# Refining a minibinder against an archaeal GINS protein

The target was a GINS family protein of the DNA replication complex, from the TACK group of archaea.

Target sequence: MLRSDSDSINSIVVEQIKRFEVDFLNSMTKVKVLVGGHKIKTGEGSVIELEEGSTVEVERWIAEELVRSGIAAPRDEVQLDRVALNRLRWLETSVSSEYLRPVPQGFYPLARRLLKSARATNPELANEVDSAIREIVNARIRKIVRLAIAPNIMTEVYASLQPEEQLLYNVIYGCLNAWKDGVLGAEWK

The starting design was a 65-residue minibinder: MSKESLERLEKAYEAAKKNPNIDKEKLKNVKEDYEDAKKGKYDDAIAFGAFRPDGTYVGYAIIEK

Folding the sequences together gives this model.
């Protein structure tokens, strides 16, 4: 009975995570053109001419192929590599860290990409990256639950959460408020 | 156009056809580019598509010299 409603909520969460991946792929990023003379034709009819040495702003899914093909290199300051990941792990899990530490915009899609890349390189690197990601995620989950218990969240704190984290917060907060209303609500007066 | 690129463009076209909500102009464009690529229009070009994790079509691009 309640299982059917739980399955519906789970499906909504999974679907929204997939939509955030699409939002990430459609987000704009900058690349530096390494090899000039190419032009990009898109399905929407736009044409972008690539001049060697120039910086162009394109949707991330296009940027990823340009980089894979050796035509361009990343120029956007928002990157996640193994060194940055280990720094984030240390910051998120160390010393009285009651607050969520800043993470790069698009952290979860970037973390997935780093793990995929590590798996293509060797198992030891993949294990290290996977472990660091899991430590960060688990620490942030605990802090998000803590935020959801409070009656309110500061606008700045909520806005600092990644989209995936705002989703998690909203589901937990809504569930906790429904529970509190059920336990302490007017129907027991 | 390499065999790999042509296959990637074909995959994009097939996915676009399966999307009942696809914009008619976008479907026309991917069809025309795929047919043109088969006829040899895009020599040495790189073609690729983008898809959501559930396979839903996002778009395609052709990189040519």
């Amino acid at each position: 009975m309640l299982r059917s409603d739980s399955d519906s909520i789970n499906s909504i969460v999974v679907e929204q995570i997939k939509r955030f991946e699409v939002d990430f792929l459609n987000s704009m990023t900058k690349v530096k053109v390494l090899v000039g003379g190419h032009k990009i034709k898109t399905g929407e009819g736009s044409v972008i001419e690539l001049e060697e040495g120039s910086t162009v702003e394109v949707e991330r899914w296009i940027a990823e192929e340009l980089v894979r093909s050796g035509i361009a290199a990343p120029r956007d300051e928002v990157q996640l590599d193994r060194v940055a990941l280990n720094r984030l792990r240390w910051l998120e899990t160390s010393v009285s860290s009651e607050y969520l530490r800043p993470v790069p915009q698009g952290f979860y899609p970037l973390a997935r990409r780093l793990l995929k890349s590590a798996r293509a390189t060797n198992p030891e690197l993949a294990n290290e990256v996977d472990s660091a990601i899991r430590e960060i995620v688990n620490a942030r989950i605990r802090k998000i639950v803590r935020l959801a218990i409070a009656p309110n969240i500061m606008t700045e704190v909520y806005a600092s959460l990644q989209p995936e984290e705002q989703l998690l917060y909203n589901v937990i907060y809504g569930c906790l408020n429904a529970w509190k209303d059920g336990v302490l609500g007017a129907e027991w007066k | 156009m390499s065999k790999e690129s042509l296959e990637r463009l074909e995959k994009a076209y097939e996915a676009a056809k399966k999307n009942p909500n696809i914009d008619k102009e976008k479907l026309k464009n991917v069809k025309e580019d795929y047919e043109d690529a088969k006829k040899g229009k895009y020599d040495d070009a790189i073609a690729f598509g983008a898809f959501r994790p559930d396979g839903t079509y996002v778009g395609y691009a052709i990189i040519e010299k």

The site combined an exposed strand edge, from target Lys39 to Gly43, with a helical face bearing Trp61, Ile62, Glu65 and Leu66. The binder's second strand paired with that edge, while its first strand lay against the helix.

All structures and binding outcomes here were computed, and none came from an assay. Each step made substitutions in the baseline, the best design up to that point, and was compared with it.

## The strand edge around target Lys41 and Gly43

Step 1 was Y42F+Y60R. Binder Tyr42 had hydrogen-bonded to target Lys41, and binder Tyr60 had rested on target Gly43, pairing with it backbone to backbone. In terms of predicted binding, the pair was a step backward from the baseline. The variant could not be placed reliably on the target, so no new contacts could be read and neither substitution could be singled out.

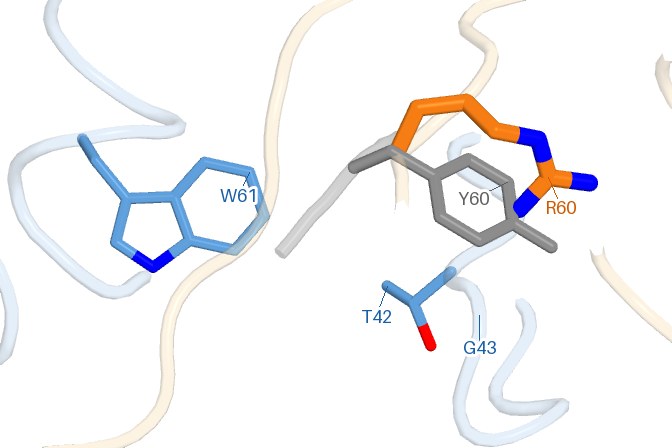
Y60R near target Thr42, Gly43 and Trp61, with the old side chain gray, the new one orange and target residues blue. Dashes in these pictures mark polar contacts in a single prediction; some don't hold up in repeat predictions, and the text doesn't count them.

Step 2, D33S, replaced an aspartate in the binder's second helix that formed a salt bridge with target Lys41. With D33S, computed binding came out about equal to the baseline, which was kept. Serine only grazed the lysine, while binder Ile46 settled against target Glu65. The salt bridge may have been worth little, as is common where water competes for both charges.

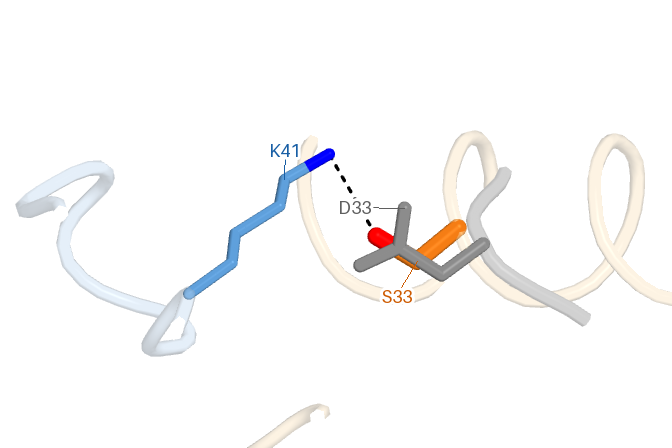
D33S beside target Lys41.

Step 3 was D43P+G59D. Binder Asp43, in a loop, had no persistent target contact, and Gly59, in the second strand, only brushed target Trp61. The pair was expected to improve binding greatly, and it became the baseline. Pro43 also made no lasting contact, but Asp59 hydrogen-bonded to the target Gly43 backbone and packed against Trp61, despite lying near the negative target Glu44. Binder Ile46 again met target Glu65. Asp59 plausibly tied the strand edge to the helical face, although proline may also have helped by stiffening its loop.

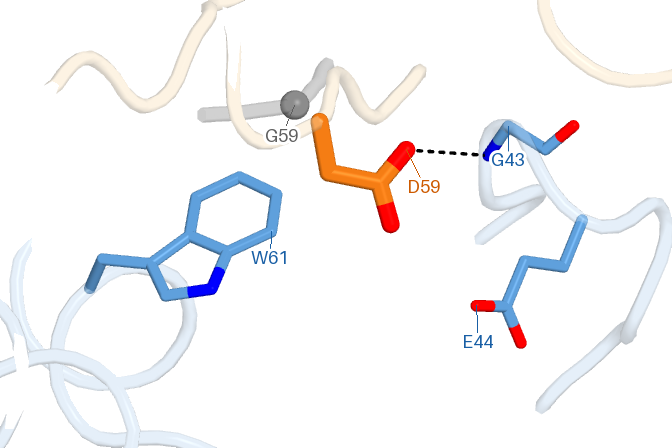
G59D among target Gly43, Glu44 and Trp61.

Step 4 was R52K+D59P+K65R. Binder Arg52 had rested on target Val22, Asp59 had linked target Gly43 and Trp61, and the terminal Lys65 had leaned on target His38. This variant was predicted to be a weaker binder than the baseline. Arg65 stayed on His38, but Lys52 lost its hold, and Pro59 kept only the Trp61 packing. The contacts of binder Arg8 and Ile46 with target Glu65 also disappeared. Proline fits strands poorly and lacks a polar side chain, making it a reasonable, unproven suspect.

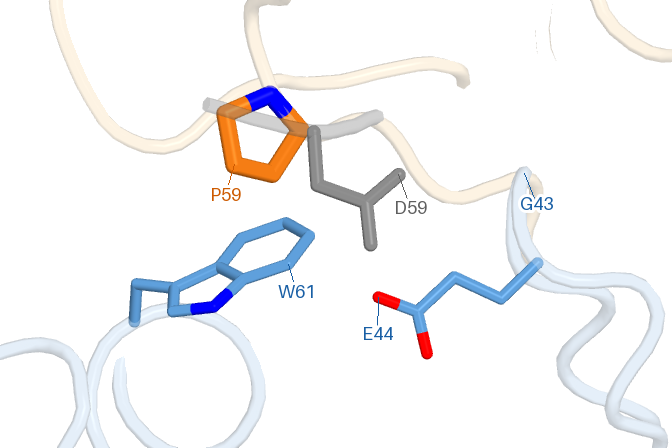
D59P beside target Gly43, Glu44 and Trp61.

## The binder's tail and the target's helical face

Step 5, K65Q, changed only the binder lysine lying against target His38. Swapped into the baseline, it did not appreciably alter predicted binding and was not retained. Glutamine packed on His38 as well, suggesting that this contact did not require a positive charge.

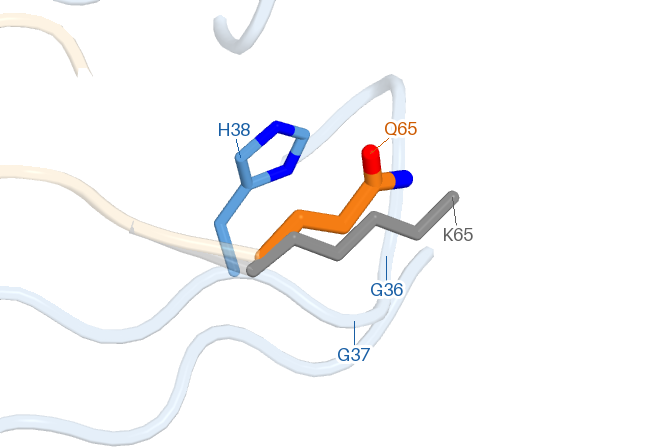
K65Q near target Gly36, Gly37 and His38.

Step 6 was F48K+K65R. Phe48, in the binder's first strand, had covered target Trp61, Ile62 and Glu65, while binder Lys65 had touched target His38. This combination tended to worsen modelled binding by a large margin. Arg65 preserved the histidine contact, but Lys48 held only Trp61, and binder Ile63 slipped off His38. Placing a charge against a largely nonpolar patch was the likelier cost, since lysine must give up surrounding water to sit there.

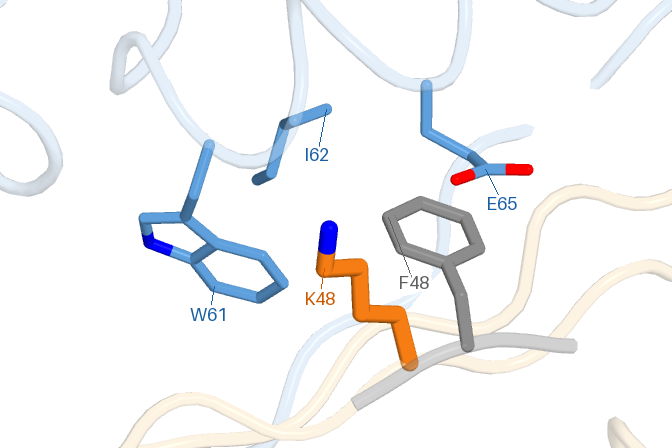
F48K facing target Trp61, Ile62 and Glu65.

Step 7, I46V, shortened a side chain in the binder's first strand that packed against target Glu65. In terms of predicted binding, it was a large step backward. Valine hardly reached Glu65, so isoleucine's extra carbon may have filled useful space. That alone did not explain the size of the loss, because gaining the same contact in step 2 had brought no net benefit.

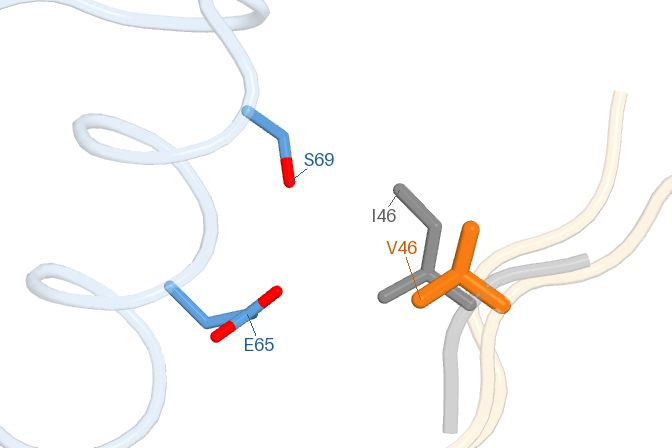
I46V near target Glu65 and Ser69.

Step 8 was F48R+Y60F, replacing the binder's ring over target Trp61, Ile62 and Glu65 and its tyrosine on target Gly43. With these substitutions, computed binding came out far weaker than the baseline. Phe60 reproduced the tyrosine's contacts. Arg48 packed on Trp61, hydrogen-bonded to its backbone and formed a salt bridge with target Glu64, but it left Ile62 and Glu65 and approached the positive target Arg68. As in step 6, a charge seemed ill suited here, even with new polar partners.

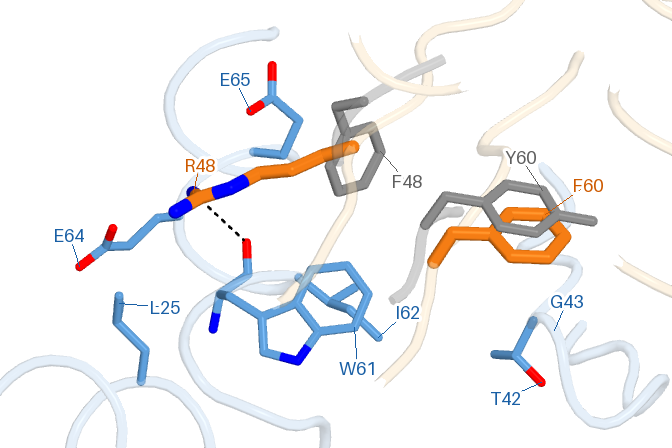
F48R+Y60F around target Thr42, Gly43, Trp61, Ile62, Glu64 and Glu65.

## The binder's strands and their flanking loops

Step 9 was N29Q+I63N+K65R. Binder Asn29 had hydrogen-bonded to the target Gly43 backbone, Ile63 had nestled among target His38, Ile40 and Leu66, and Lys65 had touched His38. The trio was expected to weaken binding severely. No trustworthy bound arrangement emerged. Putting polar asparagine into the mostly hydrophobic niche of Ile63 was a plausible cause, though the substitutions were not separated.

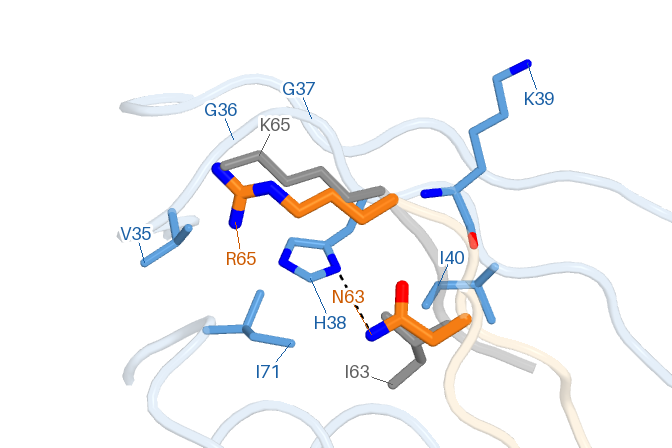
I63N+K65R near target Val35, Gly37, His38, Lys39, Ile40 and Ile71.

Step 10, D44T, altered a binder loop residue with no regular target contact. The variant was modelled as a weaker binder than the baseline. Threonine made no steady contact either, but nearby binder Tyr42 lost its hydrogen bond to target Lys41. The contacts gave no firm explanation, although the loop may have changed shape.

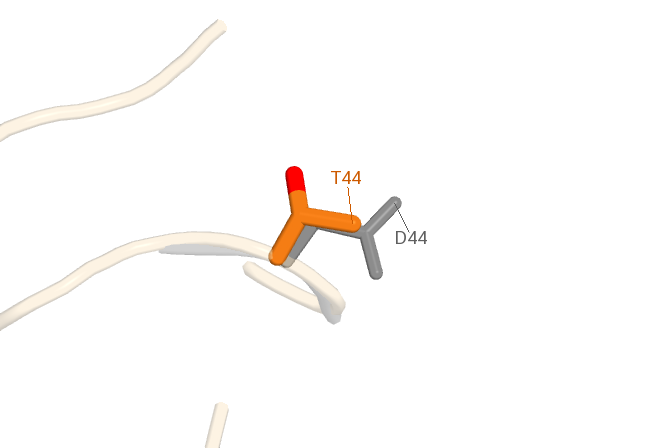
D44T, with no target residue close enough to be drawn.

Step 11, A50L, enlarged a residue in the binder's first strand that touched target Trp61. Swapped into the baseline, it boosted predicted binding and was carried forward. Leucine kept Trp61 and also reached target Leu25. This single substitution suggested that alanine had left a hydrophobic space that a longer nonpolar side chain could fill.

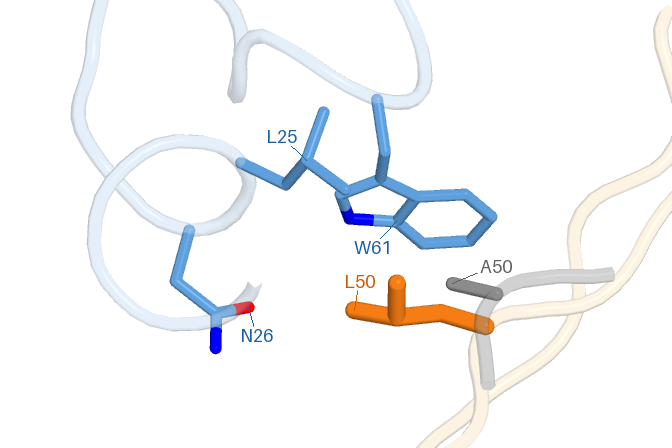
A50L among target Leu25, Asn26 and Trp61.

## The paired strand

Step 12 was Y60S+E64Y+K65R. Binder Tyr60 and Glu64 had made both backbone hydrogen bonds and packing contacts with target Gly43 and Lys39, respectively, and Lys65 had rested on target His38. Together, the substitutions tended to improve computed binding, and all entered the baseline.

Ser60 kept the backbone pairing without the packing, Tyr64 retained both kinds of contact with Lys39, and Arg65 added a hydrogen bond to His38. From the binder's second helix, Lys26 now touched target Gly43, and Asn29 bonded to the target Glu44 backbone. The smaller serine may have let that helix approach, but the gain belonged to the set as a whole.

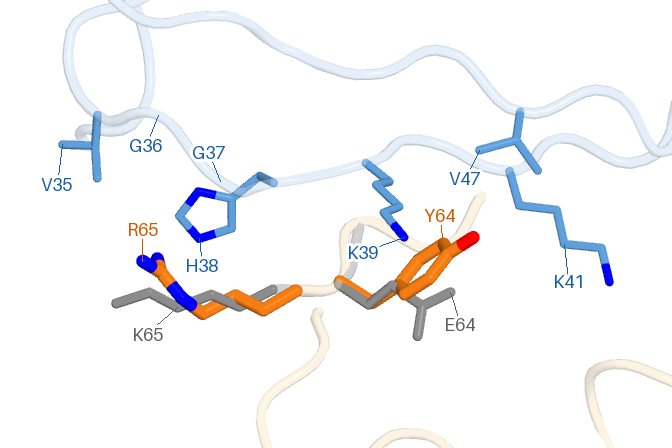
E64Y+K65R near target Gly37, His38, Lys39, Lys41 and Val47.

Step 13, D59G+S60Y+Y64E, restored three starting residues. Binder Asp59 had engaged target Gly43 and Trp61, while Ser60 and Tyr64 had paired with target Gly43 and Lys39. In terms of predicted binding, this was a major step backward. Backbone pairing survived, but Gly59 lost the hydrogen bond and scarcely touched Trp61, and the newly gained contacts of binder Lys26 and Asn29 vanished. Because Pro43 and Arg65 remained, those two were evidently not enough to sustain the earlier gains.

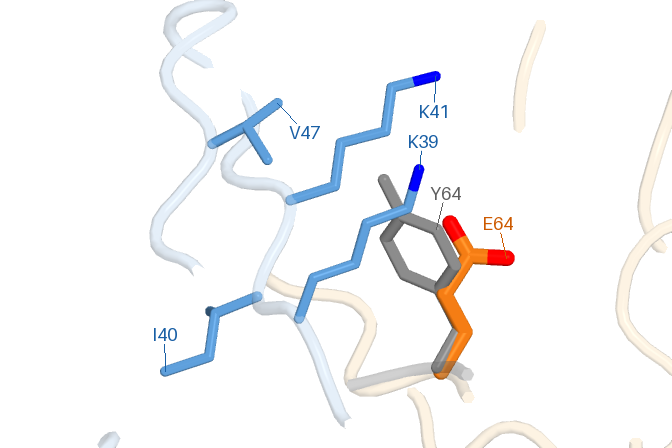
Y64E beside target Lys39, Ile40, Lys41 and Val47.

## The surface around target Trp61

Step 14, F48A, removed the binder's ring from target Trp61, Ile62 and Glu65. With F48A, modelled binding came out about equal to the baseline, so Phe48 stayed. Alanine still touched Trp61 and Glu65, and binder Leu50 picked up target Asn26. The ring appeared dispensable, at least with Leu50 present, which hinted that steps 6 and 8 had suffered more from added charge than from lost bulk.

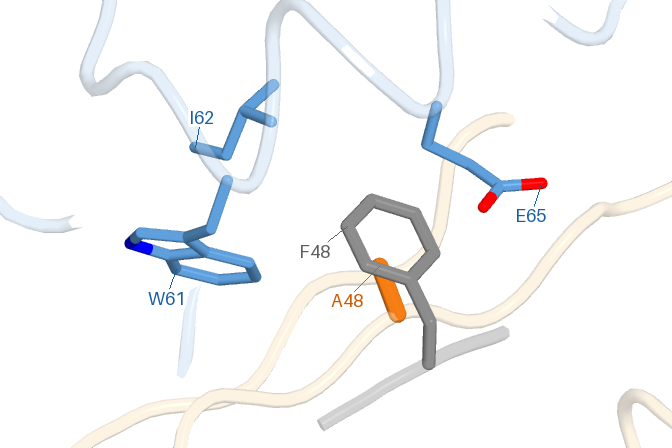
F48A facing target Trp61, Ile62 and Glu65.

Step 15 was F48Y+D59V. Binder Phe48 had spanned target Trp61, Ile62 and Glu65, and Asp59 had bonded to target Gly43 while touching Trp61. The pair was expected to weaken binding markedly. Tyr48 lost Ile62, and Val59 kept Trp61 without the hydrogen bond. New contacts from binder Arg52 and Tyr57 did not compensate. Either the added hydroxyl or the missing aspartate could have been responsible.

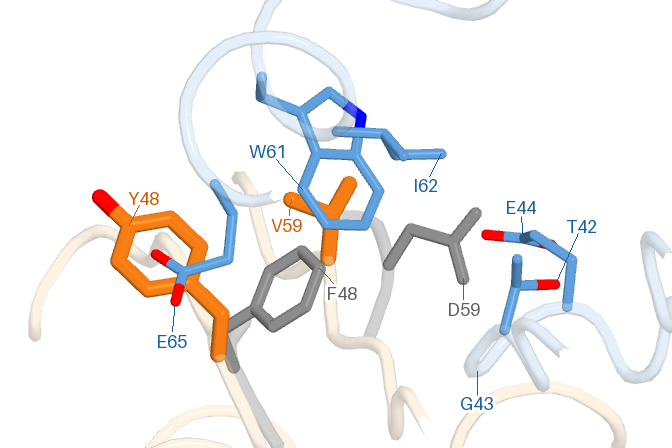
F48Y+D59V around target Thr42, Gly43, Glu44, Trp61, Ile62 and Glu65.

Step 16, F48M, put a flexible nonpolar chain in place of the binder's ring on target Trp61, Ile62 and Glu65. The variant was predicted to be no different from the baseline in binding and was not adopted. Methionine reached the same residues, consistent with a patch that accepted nonpolar side chains of varied shape.

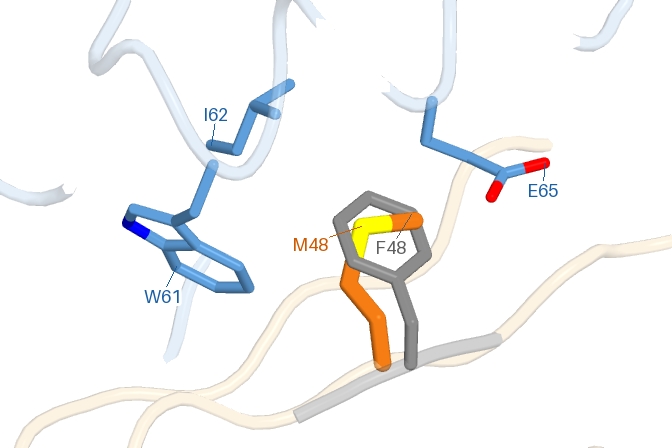
F48M against target Trp61, Ile62 and Glu65.

Step 17 was P53A+Y57F+D59F. Binder Pro53 had rested on target Lys18, Tyr57 had grazed target Gly43, and Asp59 had joined Gly43 to target Trp61. Swapped into the baseline, the set sharply impaired predicted binding. Ala53 kept Lys18, Phe57 made no lasting contact, and Phe59 packed on target Asn26 and Trp61 without bonding to Gly43. Binder Arg8 and Ile46 also let go of target Glu65. Once more, a loss accompanied replacement of Asp59, though never in isolation.

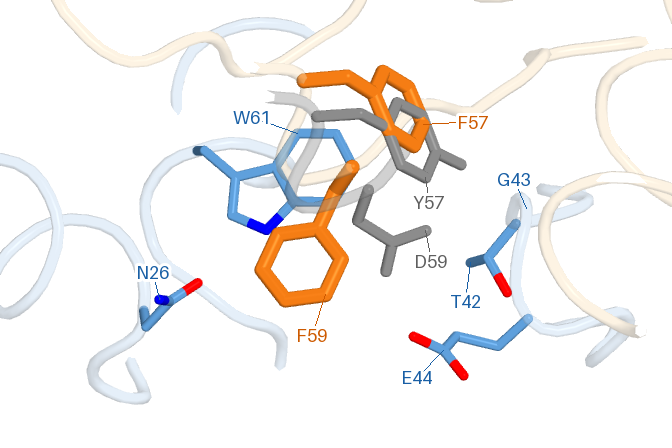
Y57F+D59F near target Asn26, Thr42, Gly43, Glu44 and Trp61.

## What the site asked of a binder

The best design was that of step 12, carrying D43P+A50L+G59D+Y60S+E64Y+K65R. It was predicted to bind far better than the starting design, with a confidently modelled interface.

Final sequence: MSKESLERLEKAYEAAKKNPNIDKEKLKNVKEDYEDAKKGKYPDAIAFGLFRPDGTYVDSAIIYR

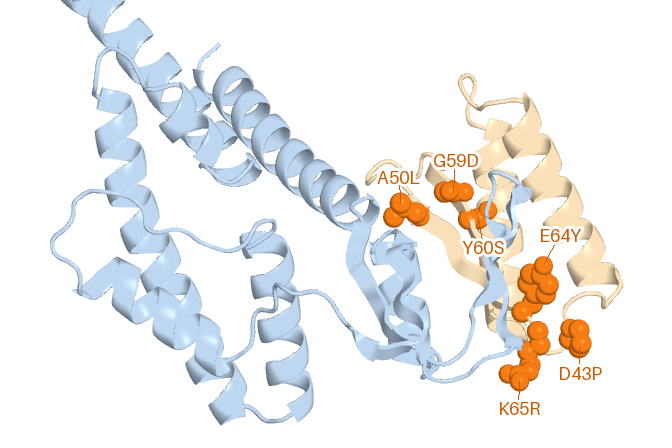
The final complex, with the target pale blue, the binder pale orange and side chains that differ from the start as orange spheres.

The predictions favored a binder strand pairing through positions 60, 62 and 64 with the backbone of target Gly43, Lys41 and Lys39. They favored aspartate at binder position 59, bonding to target Gly43 beside Trp61, since every variant that replaced it fared worse, always alongside other substitutions. Ser60, Tyr64 and Arg65 were favored as a group.

On the helical face, the predictions favored nonpolar binder side chains: leucine at 50 to reach target Leu25 and Trp61, isoleucine at 46 against target Glu65, and probably isoleucine at 63 by target His38 and Leu66. Binder position 48 accepted phenylalanine, methionine or alanine, and the salt bridge from binder Asp33 seemed optional.

They argued against trimming binder Ile46 to valine or changing Asp44 to threonine and, less directly, against a positive charge at 48, a polar residue at 63, or trading the hydrogen bond at 59 for hydrophobic bulk.